Nanobody variants against a high-potential iron-sulfur protein

Target, a high-potential iron-sulfur protein from Burkholderiaceae: MNNSRRQFVVSSLCVAASTMLVRPAHAADDPMLSETDAQARSLGYVSDAAKVDKAKYSAYTQGQSCGTCSLFQPDPDAKAGHCLIFSGKRVAAAGWCSSYSNM

Starting nanobody, numbered sequentially along the chain: EVQLVESGGGLVQPGGSLRLSCAASGFTDDNYLESWVRQAPGKGLEWVAFILQSGGTIDYVDSVKGRFTISRDNAKKSLYLQMNSLRAEDTAVYYCAKIHIWIHGGASRGQGTLVTVSS

Predicted structure:
């Protein structure tokens, strides 16, 4: 176990305290967006693109998902992340909504 | 009815600066994510910067942080991208986009403006 890389304190002793306060902001702490959320329903969000209502969303094509969307900001493990439209919630990388963009 | 009109692209040397403008008209509410997105030749789209219209939240892709600044003028309904310290890898068609955060199909995009960074 190697506190030396907590480098924390790497340069001078004074710096150690600031590194102890570094936390990953976030993303893993936010709740997953529910398919019943009002915004999610308005945009047709599903947590699995296989569930897209293709009759309603006729522009959907296979391969579209949050994980390939321009608006998606993945978590480190890339299975979920934030979408710029759904503030404060995480979306599944395998999910989809009608604002999908590969611009 | 809605329009987005981009301008300000052109040819510039590495290290130079450009300011892109996007004039918006016909939009009736403030529930949009506004963004600059670029596409380099032969590549996919990459978002560059965004601003949430109703909260002022701003973010950038890491490769442009410190060099690019997004801003908007609410009175003129205009979005701007100030690009400084330009590099060859910034060469792309830059698009202005507005994406409604509640309405499916509520995305609009301009036709793009070409930025070429070359000696």
């Amino acid at each position: 176990m190697n506190n030396s890389r907590r480098q924390f304190v790497v340069s001078s002793l004074c710096v150690a305290a600031s590194t102890m306060l570094v936390r990953p902001a976030h993303a893993a702490d936010d709740p997953m967006l529910s398919e019943t959320d009002a915004q999610a329903r308005s945009l047709g969000y599903v947590s699995d693109a296989a569930k897209v209502d293709k009759a309603k969303y006729s522009a959907y094509t296979q391969g579209q998902s949050c994980g390939t969307c321009s608006l998606f900001q993945p978590d480190p493990d890339a299975k979920a992340g934030h979408c710029l439209i759904f503030s404060g919630k995480r979306v599944a990388a395998a999910g989809w909504c009608s604002s999908y963009s590969n611009m | 009815e809605v329009q987005l009109v981009e301008s300000g692209g052109g040819l510039v040397q590495p290290g130079g600066s450009l300011r892109l403008s996007c004039a918006a008209s016909g939009f009736t509410d403030d529930n949009y994510l506004e963004s600059w997105v670029r596409q380099a030749p032969g590549k996919g789209l990459e978002w560059v910067a965004f601003i949430l219209q109703s909260g002022g939240t701003i973010d950038y892709v890491d490769s442009v942080k410190g060099r690019f600044t997004i801003s908007r003028d609410n009175a003129k309904k205009s979005l701007y991208l100030q690009m400084n310290s330009l590099r060859a890898e910034d060469t792309a068609v830059y698009y202005c986009a507005k994406i409604h955060i509640w309405i499916h199909g509520g995305a609009s995009r301009g036709q793009g403006t070409l930025v070429t960074v070359s000696s």

Every structure and effect described here is predicted, and none rests on a binding measurement.

1. The replacement H100->Y in the binder's CDR3 is predicted to bind much more weakly than the starting design. H100 only grazes target S99, and with tyrosine the binder cannot be placed reliably on the target. The larger ring may not fit, though so slight a contact does little to explain the loss. H100 stays.

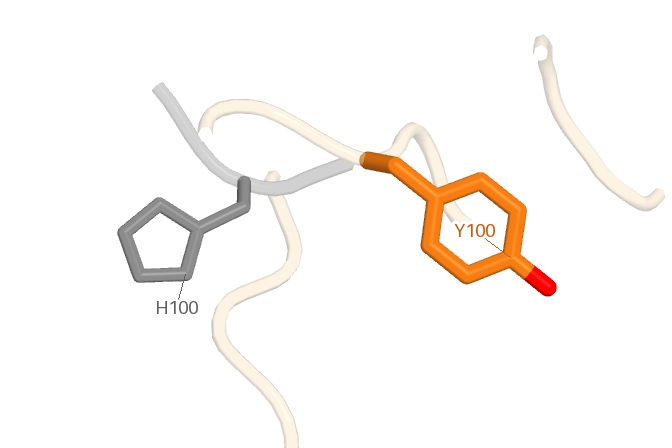
Close-up of H100->Y, with the old side chain gray and the new one orange; target residues, blue in other close-ups, are too distant to be drawn. Throughout, dashed lines are the polar contacts of just the one model drawn; the text follows the consensus of the predictions, so the two can differ.

2. With D59->R in CDR2, the binder is predicted to bind more tightly than the starting design. Aspartate hardly reaches target Q73, whereas arginine lies against both Q73 and L84. Its longer, positively charged side chain probably spans a gap that aspartate leaves open. This variant becomes the best design so far.

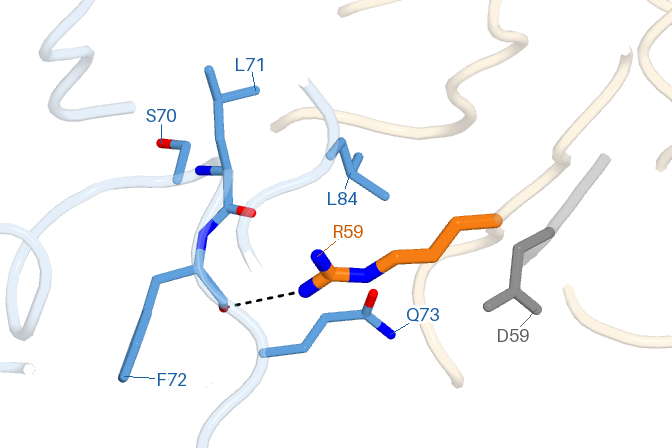
D59->R beside target S70, L71, F72, Q73 and L84.

3. F50->Y in CDR2 is disfavored by the calculation relative to the best design so far. Phenylalanine rests on target L71 and L84. Tyrosine keeps both contacts and adds a hydrogen bond to the backbone of L71, but burying a hydroxyl beside these leucines may cost more than the bond returns. F50 is kept.

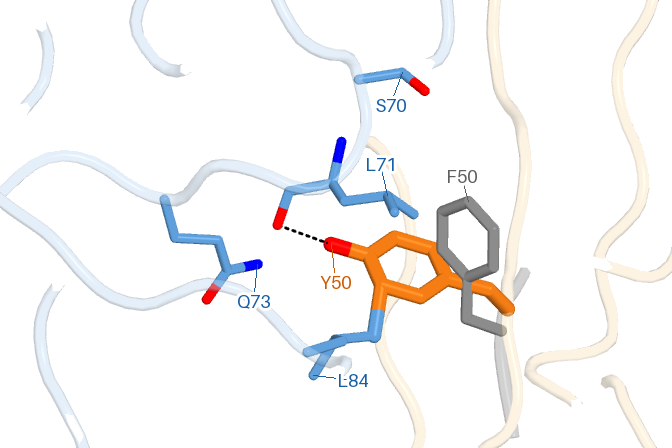
F50->Y with target S70, L71, Q73 and L84.

4. R59->K in CDR2 leaves predicted binding about the same. Like arginine, lysine lies along target Q73 and L84, and it also donates a hydrogen bond to the backbone of target F72. Elsewhere, binder W47 gains a contact with target S70. Either long, positive side chain appears to serve, but the added contacts bring no clear advantage, so R59 stays.

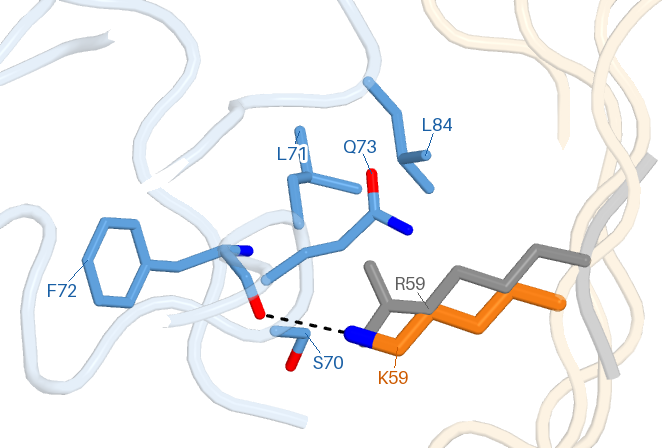
R59->K next to target S70, L71, F72, Q73 and L84.

5. The CDR2 replacement R59->V is predicted to weaken binding greatly. Arginine reaches target Q73 and L84, while the valine variant has no dependable bound arrangement. A short, branched, neutral side chain is probably a poor substitute, although shortness alone is an incomplete explanation, since the starting design forms an interface with aspartate here. The variant is dropped.

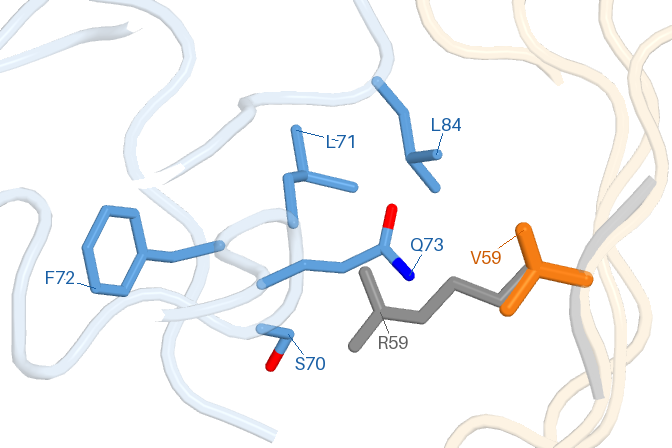
R59->V, laid onto the earlier design's pose, near target L71, Q73 and L84.

6. The variant with W102->H in CDR3 is strongly disfavored by the calculation. Tryptophan covers A38, Q39 and S42 on a target helix, and its backbone forms a hydrogen bond with S42. With histidine, the binder's position becomes uncertain. The smaller, more polar ring presumably covers too little of the helix, and W102 is retained.

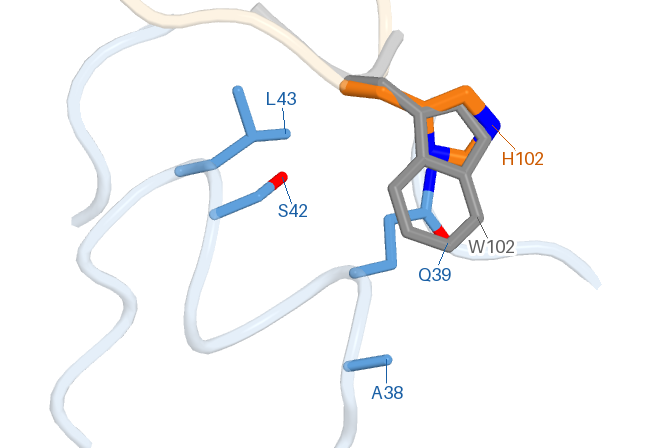
W102->H with target A38, Q39, S42 and L43.

7. With R59->I in CDR2, predicted binding is far weaker than for the best design so far. No trustworthy complex emerges to show what becomes of arginine's contacts with target Q73 and L84. Isoleucine offers more nonpolar surface than valine, so hydrophobic bulk seems insufficient here, even beside a target leucine. Arginine remains.

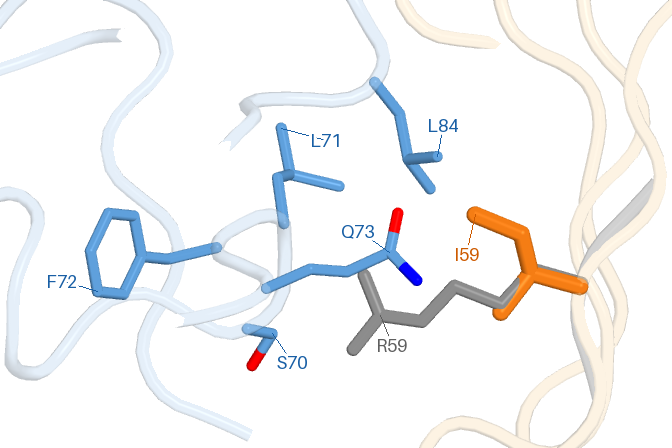
R59->I, superimposed on the earlier design's pose, with target L71, Q73 and L84.

8. L33->Y in CDR1 is predicted to bind much more weakly. The binder's leucine sits against target L71 and L84, the same nonpolar patch that binder F50 uses, and the tyrosine variant finds no well-defined placement. A larger, rigid ring with a polar tip may crowd this shared patch. L33 is kept.

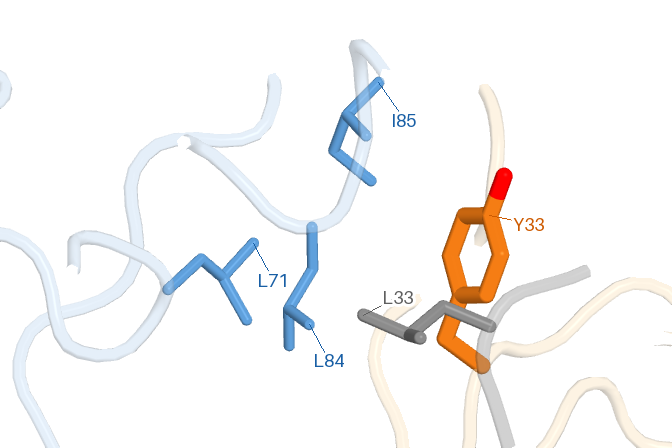
L33->Y beside target L71, L84 and I85.

9. For W102->G in CDR3, the calculation predicts much weaker binding. Glycine removes the whole side chain that lies over target A38, Q39 and S42, and the bound arrangement is left unresolved. The backbone could in principle still bond to S42, which suggests that the ring's packing matters, though added loop flexibility may also contribute. The replacement is set aside.

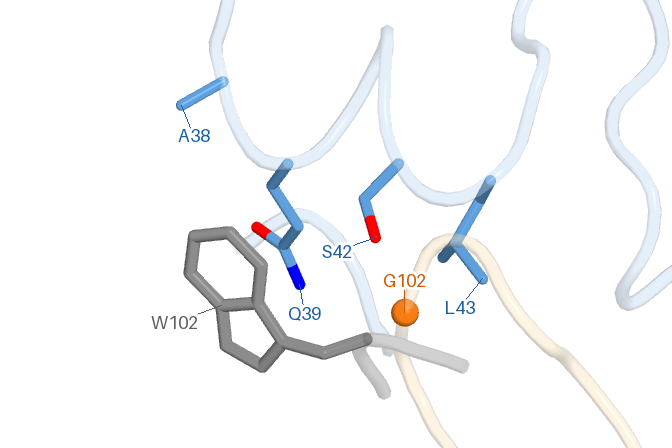
W102->G, laid onto the earlier design's pose, with target A38, Q39, S42 and L43.

10. The CDR2 replacement L52->S is predicted to strengthen binding greatly. Leucine and serine each make only a glancing contact with target L84, so the contacts do not explain the gain. A small polar residue might relieve crowding or suit a partly exposed position better. The variant, carrying R59 and S52, becomes the best design so far.

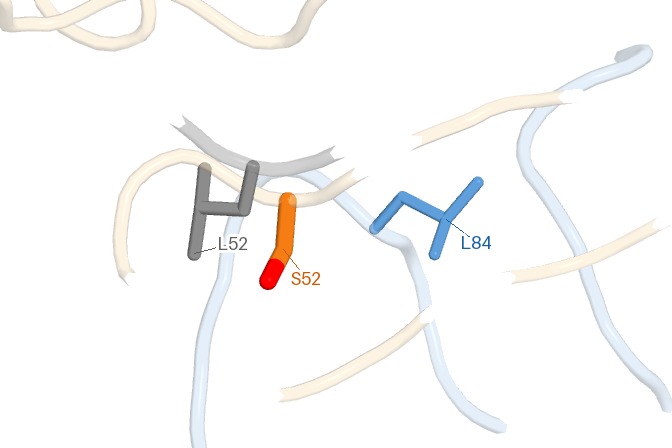
L52->S near target L84.

11. L33->Y in CDR1, now made alongside S52, is strongly disfavored by the calculation. L33 still rests on target L71 and L84, and tyrosine again leaves the binder without a reliable placement. Shrinking binder residue 52 apparently does not help position 33 accommodate the ring. Leucine stays.

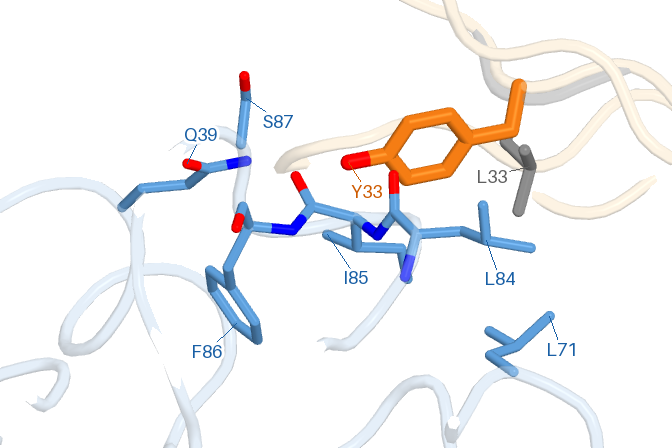
L33->Y, overlaid on the earlier design's pose, among target Q39, L71, L84, I85, F86 and S87.

12. With F50->T in CDR2, the binder is predicted to bind far more weakly. Phenylalanine spans target L71 and L84, whereas the threonine variant yields no convincing complex. Threonine is probably too short and polar to cover the leucines. Together with the milder loss for tyrosine, this points to a preference for a large, wholly nonpolar side chain, and F50 is retained.

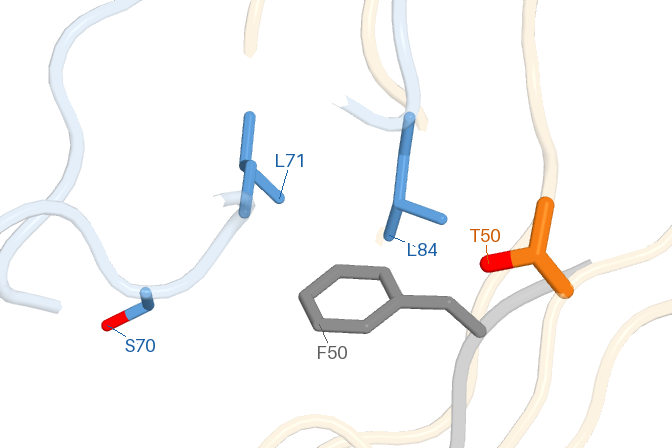
F50->T with target S70, L71 and L84.

13. H104->E in CDR3 is favored by the calculation over the best design so far. Histidine lies against target Y57 and S98. Glutamate keeps those contacts, forms hydrogen bonds with both residues and also reaches target L43. Its flexible chain and carboxylate, a good hydrogen-bond acceptor, likely suit this site of hydroxyl-bearing residues. E104 joins R59 and S52 in the best design so far.

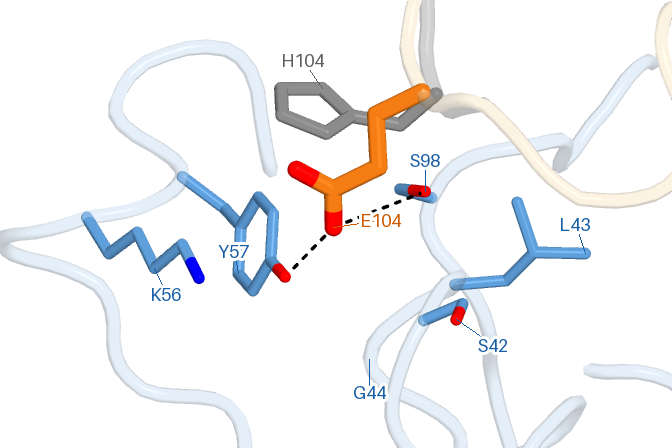
H104->E among target S42, L43, G44, K56, Y57 and S98.

14. The CDR3 replacement W102->Q is predicted to weaken binding sharply. In the best design so far, tryptophan rests on target A38 and Q39; with glutamine, the binder has no settled position. Glutamine can form hydrogen bonds but, like histidine and glycine, lacks the broad nonpolar face that this helix seems to need. Tryptophan stays.

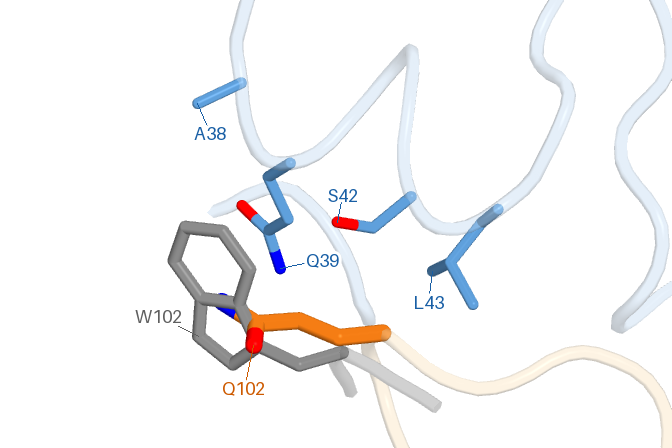
W102->Q, superimposed on the earlier design's pose, with target A38, Q39, S42 and L43.

15. The variant with R59->M in CDR2 is predicted to bind much more weakly. By this stage, arginine donates a hydrogen bond to the backbone of target L71 as well as lying against Q73 and L84. The methionine variant cannot be positioned with confidence. Methionine is long and flexible but has neither a charge nor a side-chain donor, which suggests that reach alone is not enough. R59 is kept.

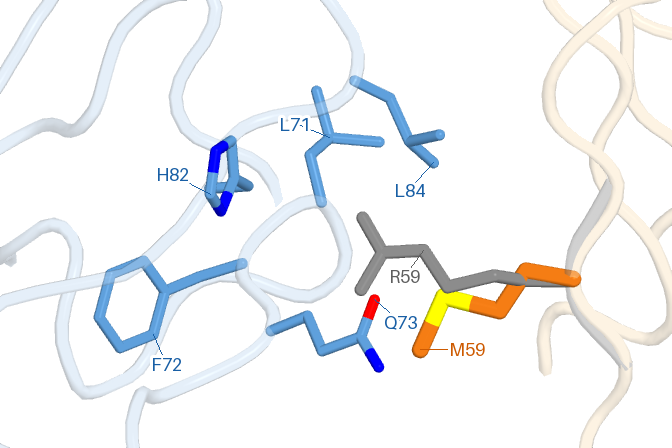
R59->M, laid onto the earlier design's pose, near target L71, F72, Q73, H82 and L84.

16. R59->T in CDR2 is heavily disfavored by the calculation. Threonine keeps the contact with target Q73 but loses both the packing against L84 and the hydrogen bond to the L71 backbone. Its hydroxyl probably sits on too short a side chain to stand in for the tip of arginine or lysine. The variant is not carried forward.

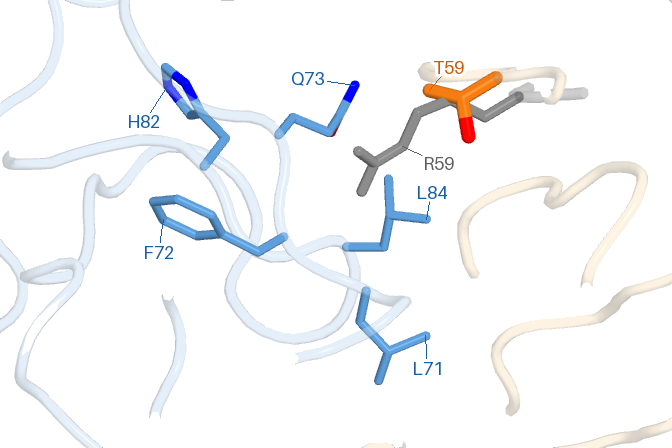
R59->T with target L71, F72, Q73, H82 and L84.

17. With E104->I in CDR3, the binder is predicted to bind more weakly. Isoleucine still meets target L43 and S98 but loses the packing against Y57 and the hydrogen bonds to Y57 and S98. A new contact between binder W47 and target S70 does not compensate. As with histidine, the missing hydrogen bonds are a plausible reason for ranking below glutamate, which stays.

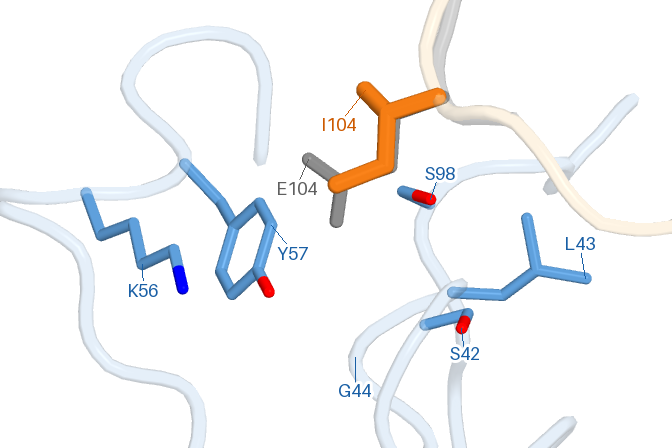
E104->I among target S42, L43, G44, K56, Y57 and S98.

18. The CDR3 replacement I99->L is predicted to weaken binding greatly. Isoleucine only brushes target L71 and I85, yet the leucine variant has no dependable placement. These marginal contacts do not account for the loss. Because the two side chains differ only in branching, isoleucine may help hold the loop in shape. I99 is retained.

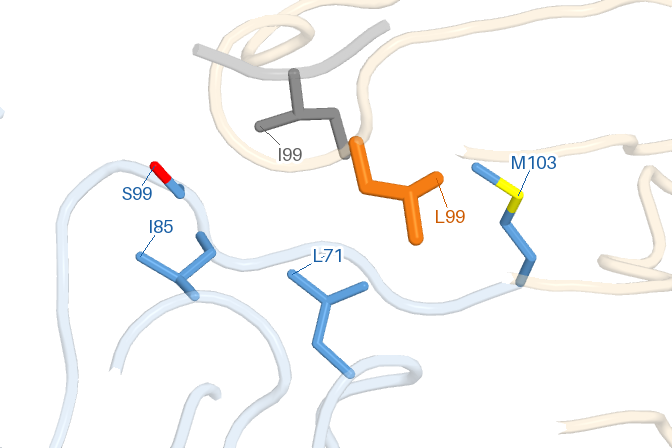
I99->L, overlaid on the earlier design's pose, with target L71, I85, S99 and M103.

19. H100->F in CDR3 is strongly disfavored by the calculation. Histidine makes only a faint contact with target S99, and phenylalanine leaves the complex ill defined. Tyrosine behaves similarly, so its hydroxyl is unlikely to be the sole problem. The contacts give no explanation, but histidine's smaller size or ring nitrogens may support the loop. H100 stays.

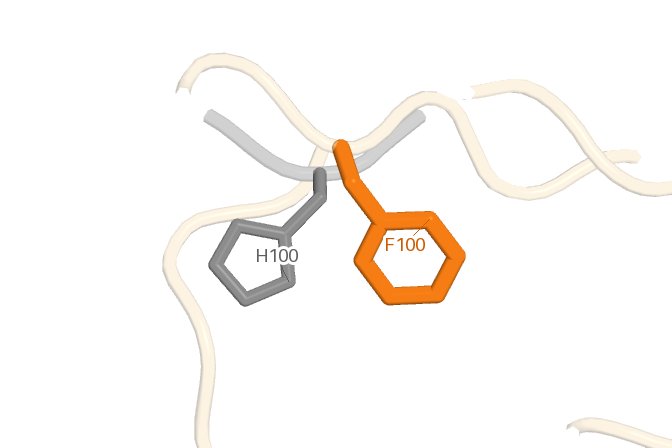
H100->F, with no target residue close enough to be drawn.

The best design overall carries L52->S, D59->R and H104->E. It is predicted to bind much more tightly than the starting design, and its interface is modelled with confidence.

Final sequence: EVQLVESGGGLVQPGGSLRLSCAASGFTDDNYLESWVRQAPGKGLEWVAFISQSGGTIRYVDSVKGRFTISRDNAKKSLYLQMNSLRAEDTAVYYCAKIHIWIEGGASRGQGTLVTVSS

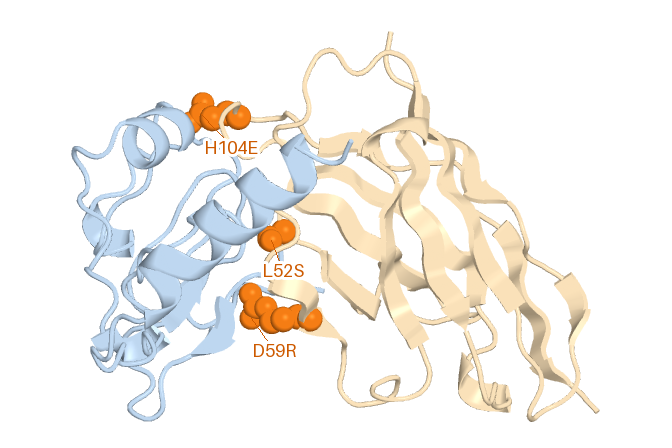
The whole final complex, with the target pale blue, the binder pale orange and the side chains that differ from the start as orange spheres.

The predictions favor a binder that covers target L71 and L84 with nonpolar side chains, namely leucine at binder position 33 and phenylalanine at 50. Against the target helix at A38 and Q39, they favor the broad ring of tryptophan at binder position 102. In the final model, binder T57 also meets target L84, framework V37 meets target M103, and binder I101 rests on target I85 while its backbone bonds to Q39, although no variant tests these three positions.

Two polar positions complete the favored interface. Binder position 59 does best with a long, positive hydrogen-bond donor, arginine or lysine, that lies along target Q73 and L84 and can reach the nearby target backbone. Binder position 104 does best with glutamate, which bonds to target Y57 and S98. The calculation also prefers binder S52, I99 and H100 by large margins, even though they scarcely contact the target.

The predictions argue against tyrosine at binder position 33, tyrosine or threonine at 50, leucine at 52, short or uncharged side chains at 59, and smaller substitutes for tryptophan at 102. Histidine and isoleucine both rank below glutamate at 104. Even seemingly conservative replacements, such as leucine at 99 or a larger aromatic ring at 100, carry large predicted costs, and an added hydrogen bond does not by itself ensure tighter predicted binding.